# Reading the interface between a minibinder and an NmrA family regulator

The target, a bacterial NmrA family transcriptional regulator: MVLITCGNGKFGRRLASHLRARRMEVRVGSRQGNPAFDWSDEASWEPALEGVSQVAVVYVPDLAIPGAAETVGRFAERARGRRLMLLSGRGEKGAQAAEAATLAVDSRATVLRCAWFSQNFSESFFQDGILDGELCLPVEKVFEPFVDLDDVAEVGAKALVEGEFLGEVLDLTGPQLMTFPQAVAEIAQAAGRDIGFRTVPLDEYASWISDADAQWLIRHLFAEVLDGRNAHLSDDLRRALGRDPRPFSVYARRATSLEAWRV

The starting 88-residue minibinder: GERVYTPEEEEKFQRRVSRLERKLDEFYREIREELGDPESPEAREVRRKYEEYKELLEKYRREGIPNEEARNYLVSSIIVYILKEQYM

Modelled complex:
Amino acid sequence: MVLITCGNGKFGRRLASHLRARRMEVRVGSRQGNPAFDWSDEASWEPALEGVSQVAVVYVPDLAIPGAAETVGRFAERARGRRLMLLSGRGEKGAQAAEAATLAVDSRATVLRCAWFSQNFSESFFQDGILDGELCLPVEKVFEPFVDLDDVAEVGAKALVEGEFLGEVLDLTGPQLMTFPQAVAEIAQAAGRDIGFRTVPLDEYASWISDADAQWLIRHLFAEVLDGRNAHLSDDLRRALGRDPRPFSVYARRATSLEAWRV
Amino acid sequence: GERVYTPEEEEKFQRRVSRLERKLDEFYREIREELGDPESPEAREVRRKYEEYKELLEKYRREGIPNEEARNYLVSSIIVYILKEQYM
Repeated sequence: MVLITCGNGKFGRRLASHLRARRMEVRVGSRQGNPAFDWSDEASWEPALEGVSQVAVVYVPDLAIPGAAETVGRFAERARGRRLMLLSGRGEKGAQAAEAATLAVDSRATVLRCAWFSQNFSESFFQDGILDGELCLPVEKVFEPFVDLDDVAEVGAKALVEGEFLGEVLDLTGPQLMTFPQAVAEIAQAAGRDIGFRTVPLDEYASWISDADAQWLIRHLFAEVLDGRNAHLSDDLRRALGRDPRPFSVYARRATSLEAWRV
Repeated sequence: GERVYTPEEEEKFQRRVSRLERKLDEFYREIREELGDPESPEAREVRRKYEEYKELLEKYRREGIPNEEARNYLVSSIIVYILKEQYM
């Protein structure tokens, strides 16, 4: 049985689908799960691990959050003896700390160190601006190698089911460097809609967010992670898949066919 | 003076308010089932936030399109809240 911690998110759903196609039993970790799983309630961890041989470690809201690496390390201790895969983020100090904490407990853990997900534009906080016809972000010229979550989930399933990539940190990028305006332009083309992009100062953007923890995370991601440090491609996704990764244009056409940007 | 908005800008904003309200209502139905006990501290806080955002959306239905800062605050506050709770 495979546990996906916080498995109802966009990555978890895709991973669950790949695992079930391989005839694996899947436990979706959530506050409503049976047994329940909650990162903030350590009493929930051992019951969720009972009968589990493999774990996809997905931390929410983001590994950049202070204390996340320590929490993930304590979880990895409780999960000893099971095959671990960690969903990590590229260029995030907190994520790299979580990788180190996990590997210190289990040197055979697999780490999926991912670029920003293309699916943030169709299933997450960028979607509303696209539906409204203009996406406003505190970024303009930074290149990001957006990665398709279906490709990441396929690699995750290989790691968990076939036992591939033991002890490896896989640097998972899409096949092309894009700016955020370029990504929006590709979405506009695929959707057949006029969709604009407007850069706003970070302090102004962050002031629109009332929740202090969310505001801190937004400032961290756009000021420190999206500073150009990730503007390079890696071959790891192609090698792990055994095929070329899906380009952003393919993602955009699929999201359009699923009506992700229908107004 | 304040900016005067066209009927088209007003209509577009009201469609955005309706879309946000549908997302908020759907989220509230789902998380109520997830939390179970309606009197738990978590369920009470979720209900409080839901009612707060519903009141804010209703305010802008009555008063019409506000300035850009107020629009961005409305949209960002609701979307960030939903995402924060949904992925826990």

The binder's helix 1 faces an acidic patch at target D128 and D132. Helix 3 runs along target F125, W208 and S210, and the tail reaches toward target G9 and R31.

All structures and binding effects here are computed predictions, not experimental measurements. Each round mutates the template, the leading design at that point, and is compared with it.

## Helix 3 and the tail

Round 1 tries N72R+K84Y. Binder N72 rests on target W208, and K84 forms a salt bridge with target D211. Predicted affinity is much lower, and both are dropped. R72 pairs with target E134 but approaches the positive target R198, while Y84 trades its bridge for contact with target P61, D213 and A214. Either the repulsion or the lost bridge could be responsible.

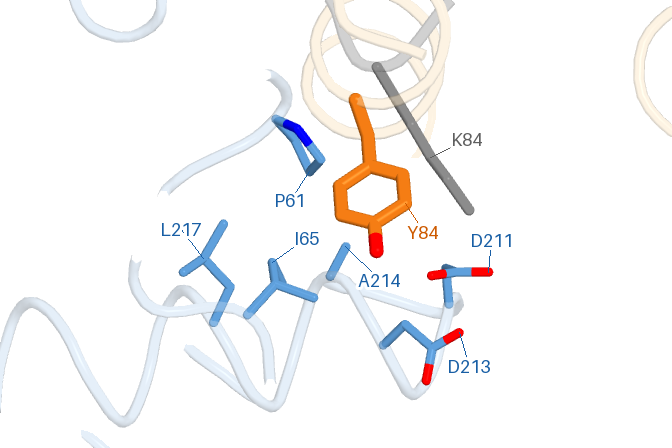
K84Y near target P61, D211, D213 and A214, with the old side chain gray, the new one orange and target residues blue. These views use one predicted model apiece and draw its polar contacts as dashes; the discussion ignores those that don't recur across predictions.

Round 2 makes R16Q+Y87H. Binder R16 bridges target D128 and D132, and Y87 lies against target G9. The result is a predicted loss, so the template stands. Q16 retains only a hydrogen bond to target D128, and H87 grazes target C6 and V60. A neutral amide probably serves the acidic patch less well, though the smaller ring may also contribute.

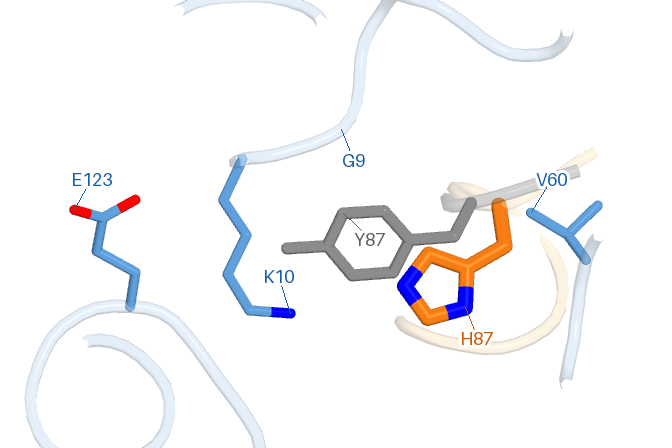
Y87H with target G9, K10, V60 and E123.

## Helix 1 and the acidic patch

Round 3 combines R19E+M88L. Binder R19 pairs with target D128 and touches L131, while M88 brushes target R31 and V60. The pair is predicted to be severely damaging and is discarded. No reliable binding geometry emerges, but placing a carboxylate opposite target D128 is a plausible cause.

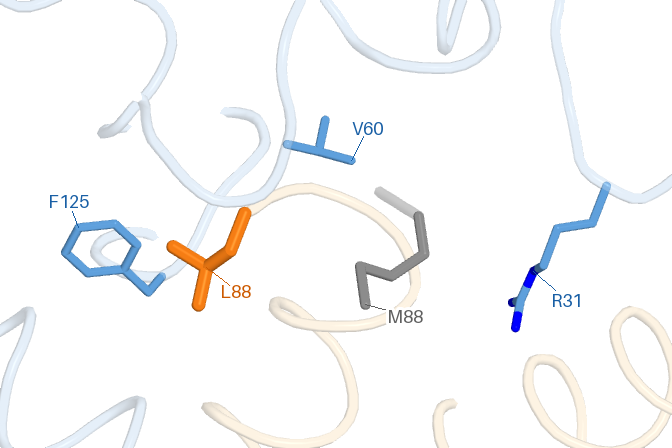
M88L, overlaid on the template's pose, with target R31, V60 and F125.

Round 4 tests K12R+L20Y. Binder K12 hydrogen-bonds to the backbone of target D132, and L20 only skims target D128. Predicted affinity decreases sharply, and neither is kept. The placement is again too uncertain to read; the larger side chains may crowd this face.

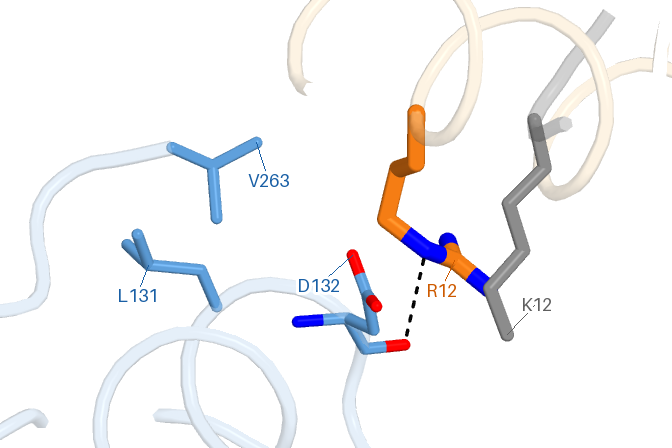
K12R with target L131, D132 and V263.

## The surface around target W208 and S210

In round 5, Y73K replaces a binder ring lying across target W208 and S210. Predicted affinity is higher, and K73 enters the template. The lysine still contacts target W208. Binder Y87 gains a hydrogen bond to target K10, while S77 loses one to target S210. The ring appears dispensable, although these contacts do not clearly explain the gain.

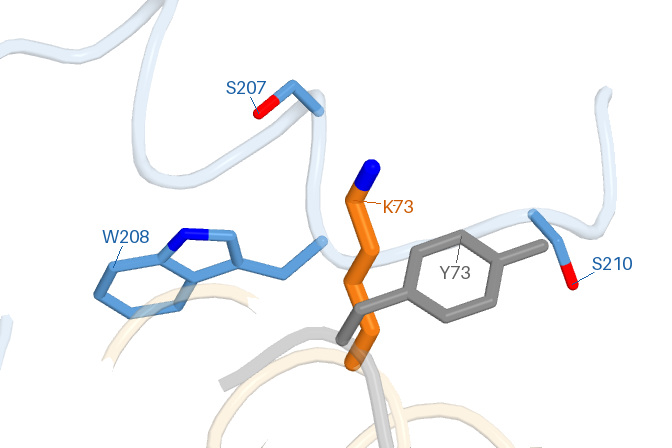
Y73K with target S207, W208 and S210.

Round 6 follows with K73N, replacing that lysine against target W208. Predicted affinity is about the same, so K73 stays. N73 hydrogen-bonds to target S210 and the W208 backbone, suggesting that a short amide can substitute for a positive charge here.

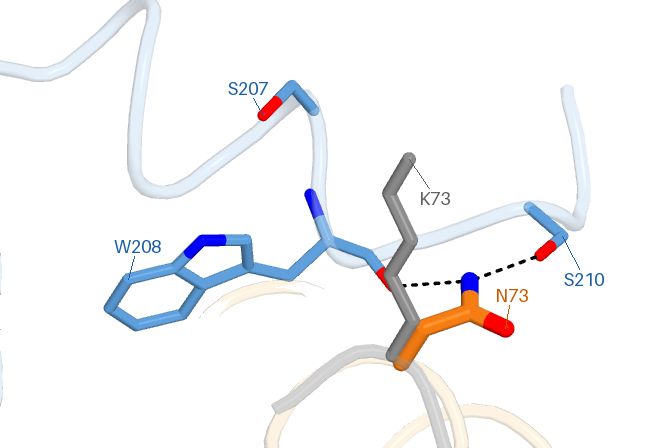
K73N with target S207, W208 and S210.

## The ends of helix 1 and the middle of helix 3

Round 7 introduces K12R+E34Y+V75T+K84I. Binder K12, E34, V75 and K84 contact target D132, Q32, D128 and D211, respectively. A large predicted loss rules out the set. The binder repositions: Y34 stays by target Q32 and T75 reaches target W208, but R12 lacks the backbone hydrogen bond and I84 finds no lasting partner. Binder R16 also loses its bridge to target D128. These lost polar contacts probably matter together.

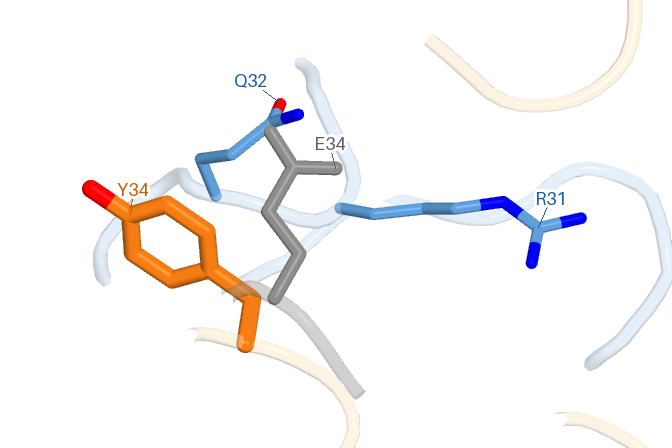
E34Y with target R31 and Q32, the template overlaid on the new pose.

Round 8 tries K12P+E34L+V75T+M88G. The first three sites touch target D132, Q32 and D128 as before, and binder M88 now shares a backbone hydrogen bond with target R31. The combination is computed to be strongly unfavorable and is set aside. L34 and T75 keep their neighbors, but P12 disengages, G88 makes only faint contact, and binder R16 again loses its bridge to target D128. Proline may also distort helix 1, since it lacks a backbone NH.

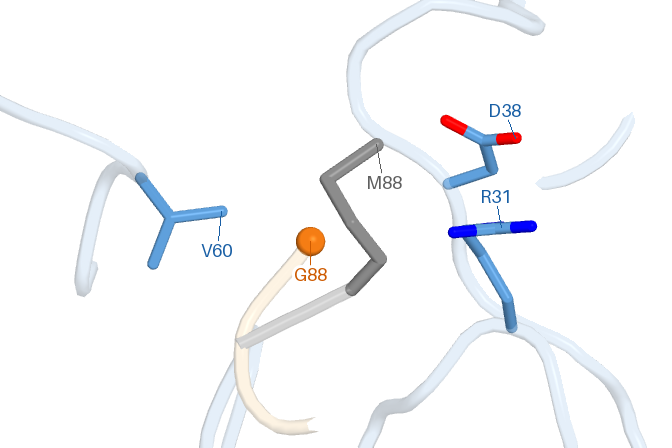
M88G with target R31, D38 and V60.

## Target F125 and its surroundings

Round 9 pairs Y53M+L83F. Binder Y53 has no persistent target contact, and L83 sits against target F125. Predicted affinity increases, and both join the template. M53 remains off the interface, whereas F83 spreads across target E123, S124 and F125. Binder K49 also gains a bridge to target D211. The broader aromatic surface is a likely contributor, though it is not tested alone.

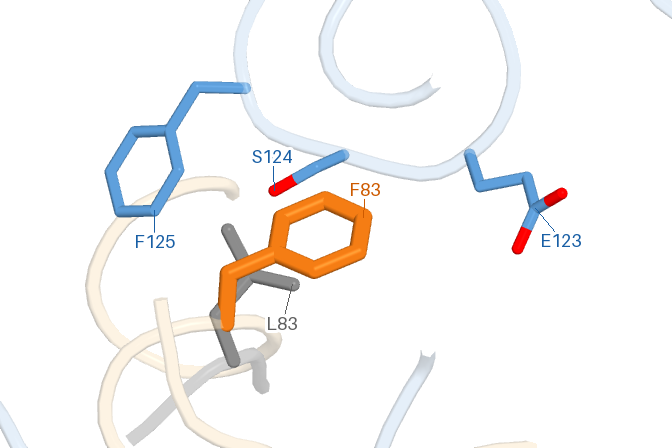
L83F with target E123, S124 and F125.

Round 10 makes V75Y, at a binder valine that now just grazes target D128. Predicted affinity is far lower, so valine remains. Y75 finds no stable partner, and the binder settles differently, losing bridges from its R16 to target D128 and its E68 to target R198 while forming others. The ring is probably too bulky for the original arrangement.

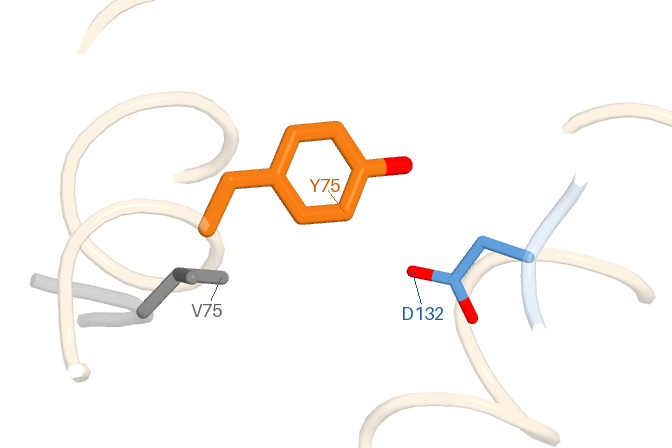
V75Y with target D132, the template overlaid on the new pose.

Round 11 applies P41E+E69R+S77D+K84Y. Binder P41 and E69 make no consistent target contact, S77 brushes target S210, and K84 bridges target D211. The set is predicted to be advantageous and becomes the template. E41 stays clear of the target, R69 hydrogen-bonds to target S207, and D77 accepts hydrogen bonds from the side chain and backbone of target S210. Y84 covers target P61, D213, A214 and L217.

K84Y was also part of round 1's predicted loss. Here R72 is absent and binder K49 already pairs with target D211, which may make K84 easier to spare. No single mutation can take the credit.

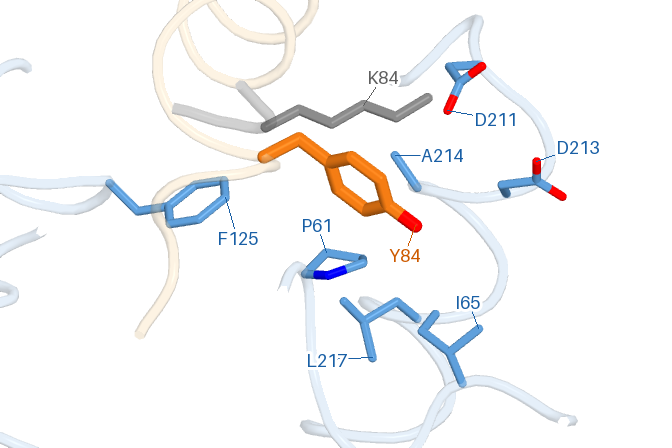
K84Y with target P61, D211, D213, A214 and L217.

Round 12 tests L20E+E34D+I79E+F83H. Binder L20 touches target D128, E34 meets target R31 and Q32, I79 spans target F125 and D128, and F83 covers target E123 through F125. Predicted affinity decreases steeply, and all are rejected. E20 and E79 both sit near the negative target D128, making repulsion a likely cause. D34 also gives up target R31, and H83 retains only target F125.

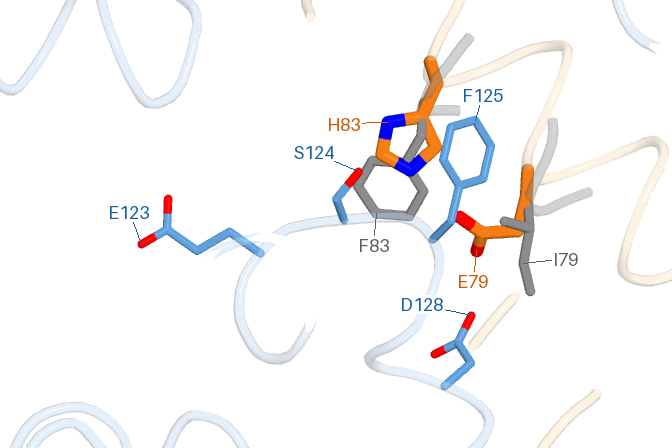
F83H+I79E with target E123, S124, F125 and D128.

## The tail and the adjoining face of helix 3

Round 13 reverses a charge with E85K, where the binder glutamate now lightly touches target R31, V60 and P61. It is predicted to be tolerated without a clear gain, so E85 stays. K85 only skims target V60, suggesting that charge matters little at this loosely engaged position.

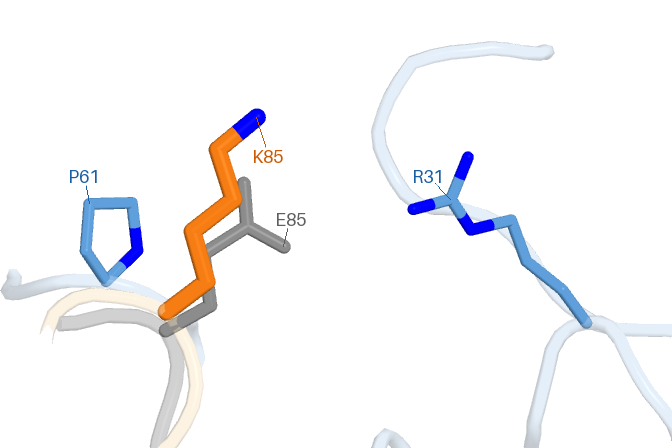
E85K with target R31 and P61.

Round 14 combines V75Y+I79N. Binder V75 grazes target D128, while I79 lies against target F125 and D128. Predicted affinity is lower, and the template is unchanged. Y75 again has no lasting partner, and N79 keeps only target F125. Tyrosine's bulk could explain the result, as in round 10, so the effect of asparagine is unresolved.

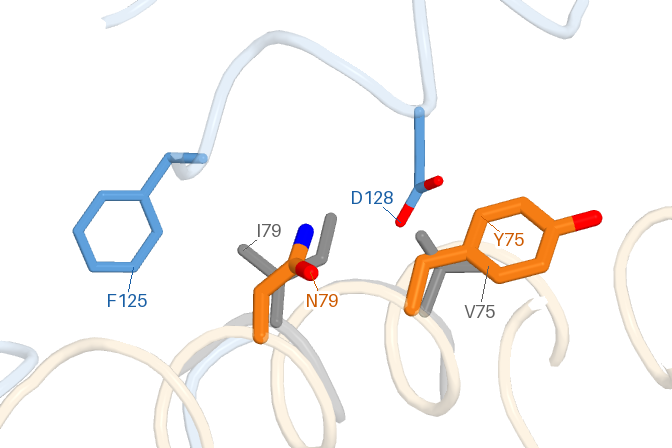
I79N+V75Y with target F125 and D128.

Round 15 tries M88L alone, with the binder methionine now nestled against target L87 and F117. Predicted affinity is essentially unchanged, and M88 is retained. L88 keeps those neighbors, adds target V58, and forms backbone hydrogen bonds with target K10 and F11. Either hydrophobic side chain seems to fit. This points to R19E as the problem in round 3, although the template has since changed.

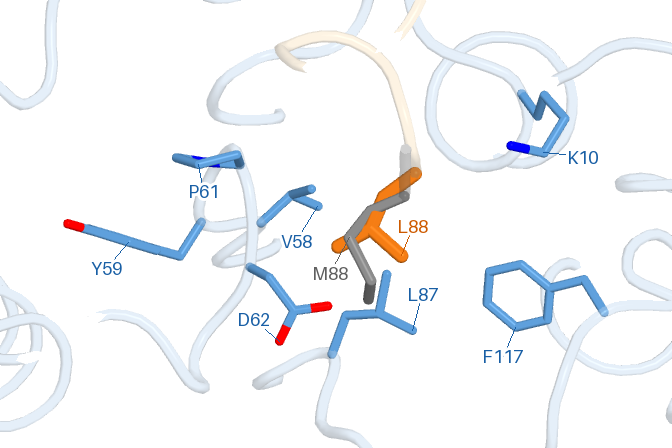
M88L with target K10, V58, L87 and F117.

Round 16 makes K73E+Y84L. Binder K73 hydrogen-bonds to target S210, and Y84 covers target P61, D213, A214 and L217. The pair is computed to be unfavorable and is not adopted. E73 touches target W208 but lacks the hydrogen bond, while L84 reaches only target A214 and L217. Either loss could account for the decline.

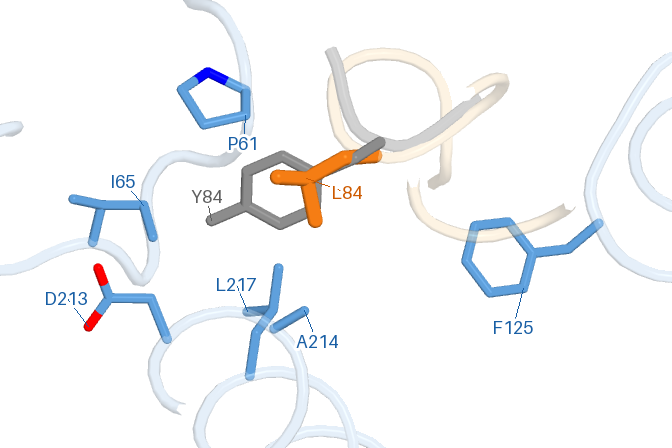
Y84L with target P61, D213, A214 and L217.

## What the target asks of a binder

The best design is the round 11 template, carrying P41E+Y53M+E69R+Y73K+S77D+L83F+K84Y. Its predicted affinity is much higher than at the start, and its interface is modelled with confidence.

Final sequence: GERVYTPEEEEKFQRRVSRLERKLDEFYREIREELGDPESEEAREVRRKYEEMKELLEKYRREGIPNERARNKLVSDIIVYIFYEQYM

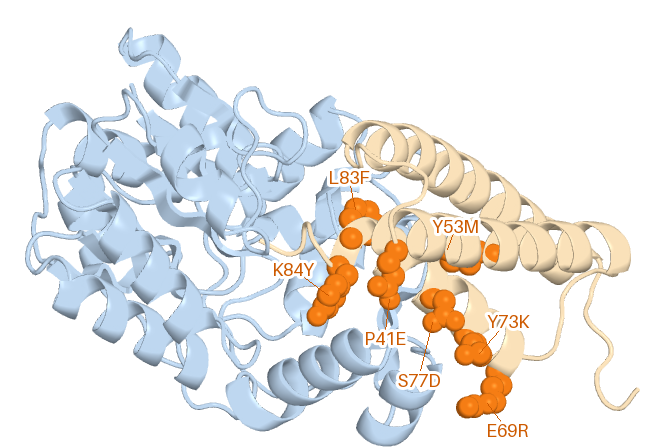
The final complex, with the target pale blue, the binder pale orange and side chains that differ from the start as orange spheres.

The predictions favor a positive helix 1, with binder K12, R16 and R19 facing target D128 and D132. Along helix 3, they favor lysine or asparagine at 73, and R69 and D77 as hydrogen-bonding partners for target S207 and S210. Binder I79 and F83 supply nonpolar cover for target F125, Y84 spans target P61 to L217, and methionine or leucine at 88 suits target L87 and F117. Binder K49 and E68 pair with target D211 and R198.

The predictions disfavor tyrosine at binder position 75, and designs that weaken the helix 1 salt bridges, shrink the rings at 83, 84 or 87, or put acids at 19, 20 or 79 near target D128. Apart from positions 73, 75 and 88, these preferences rest on combined mutations or modelled contacts, so they are less certain residue by residue.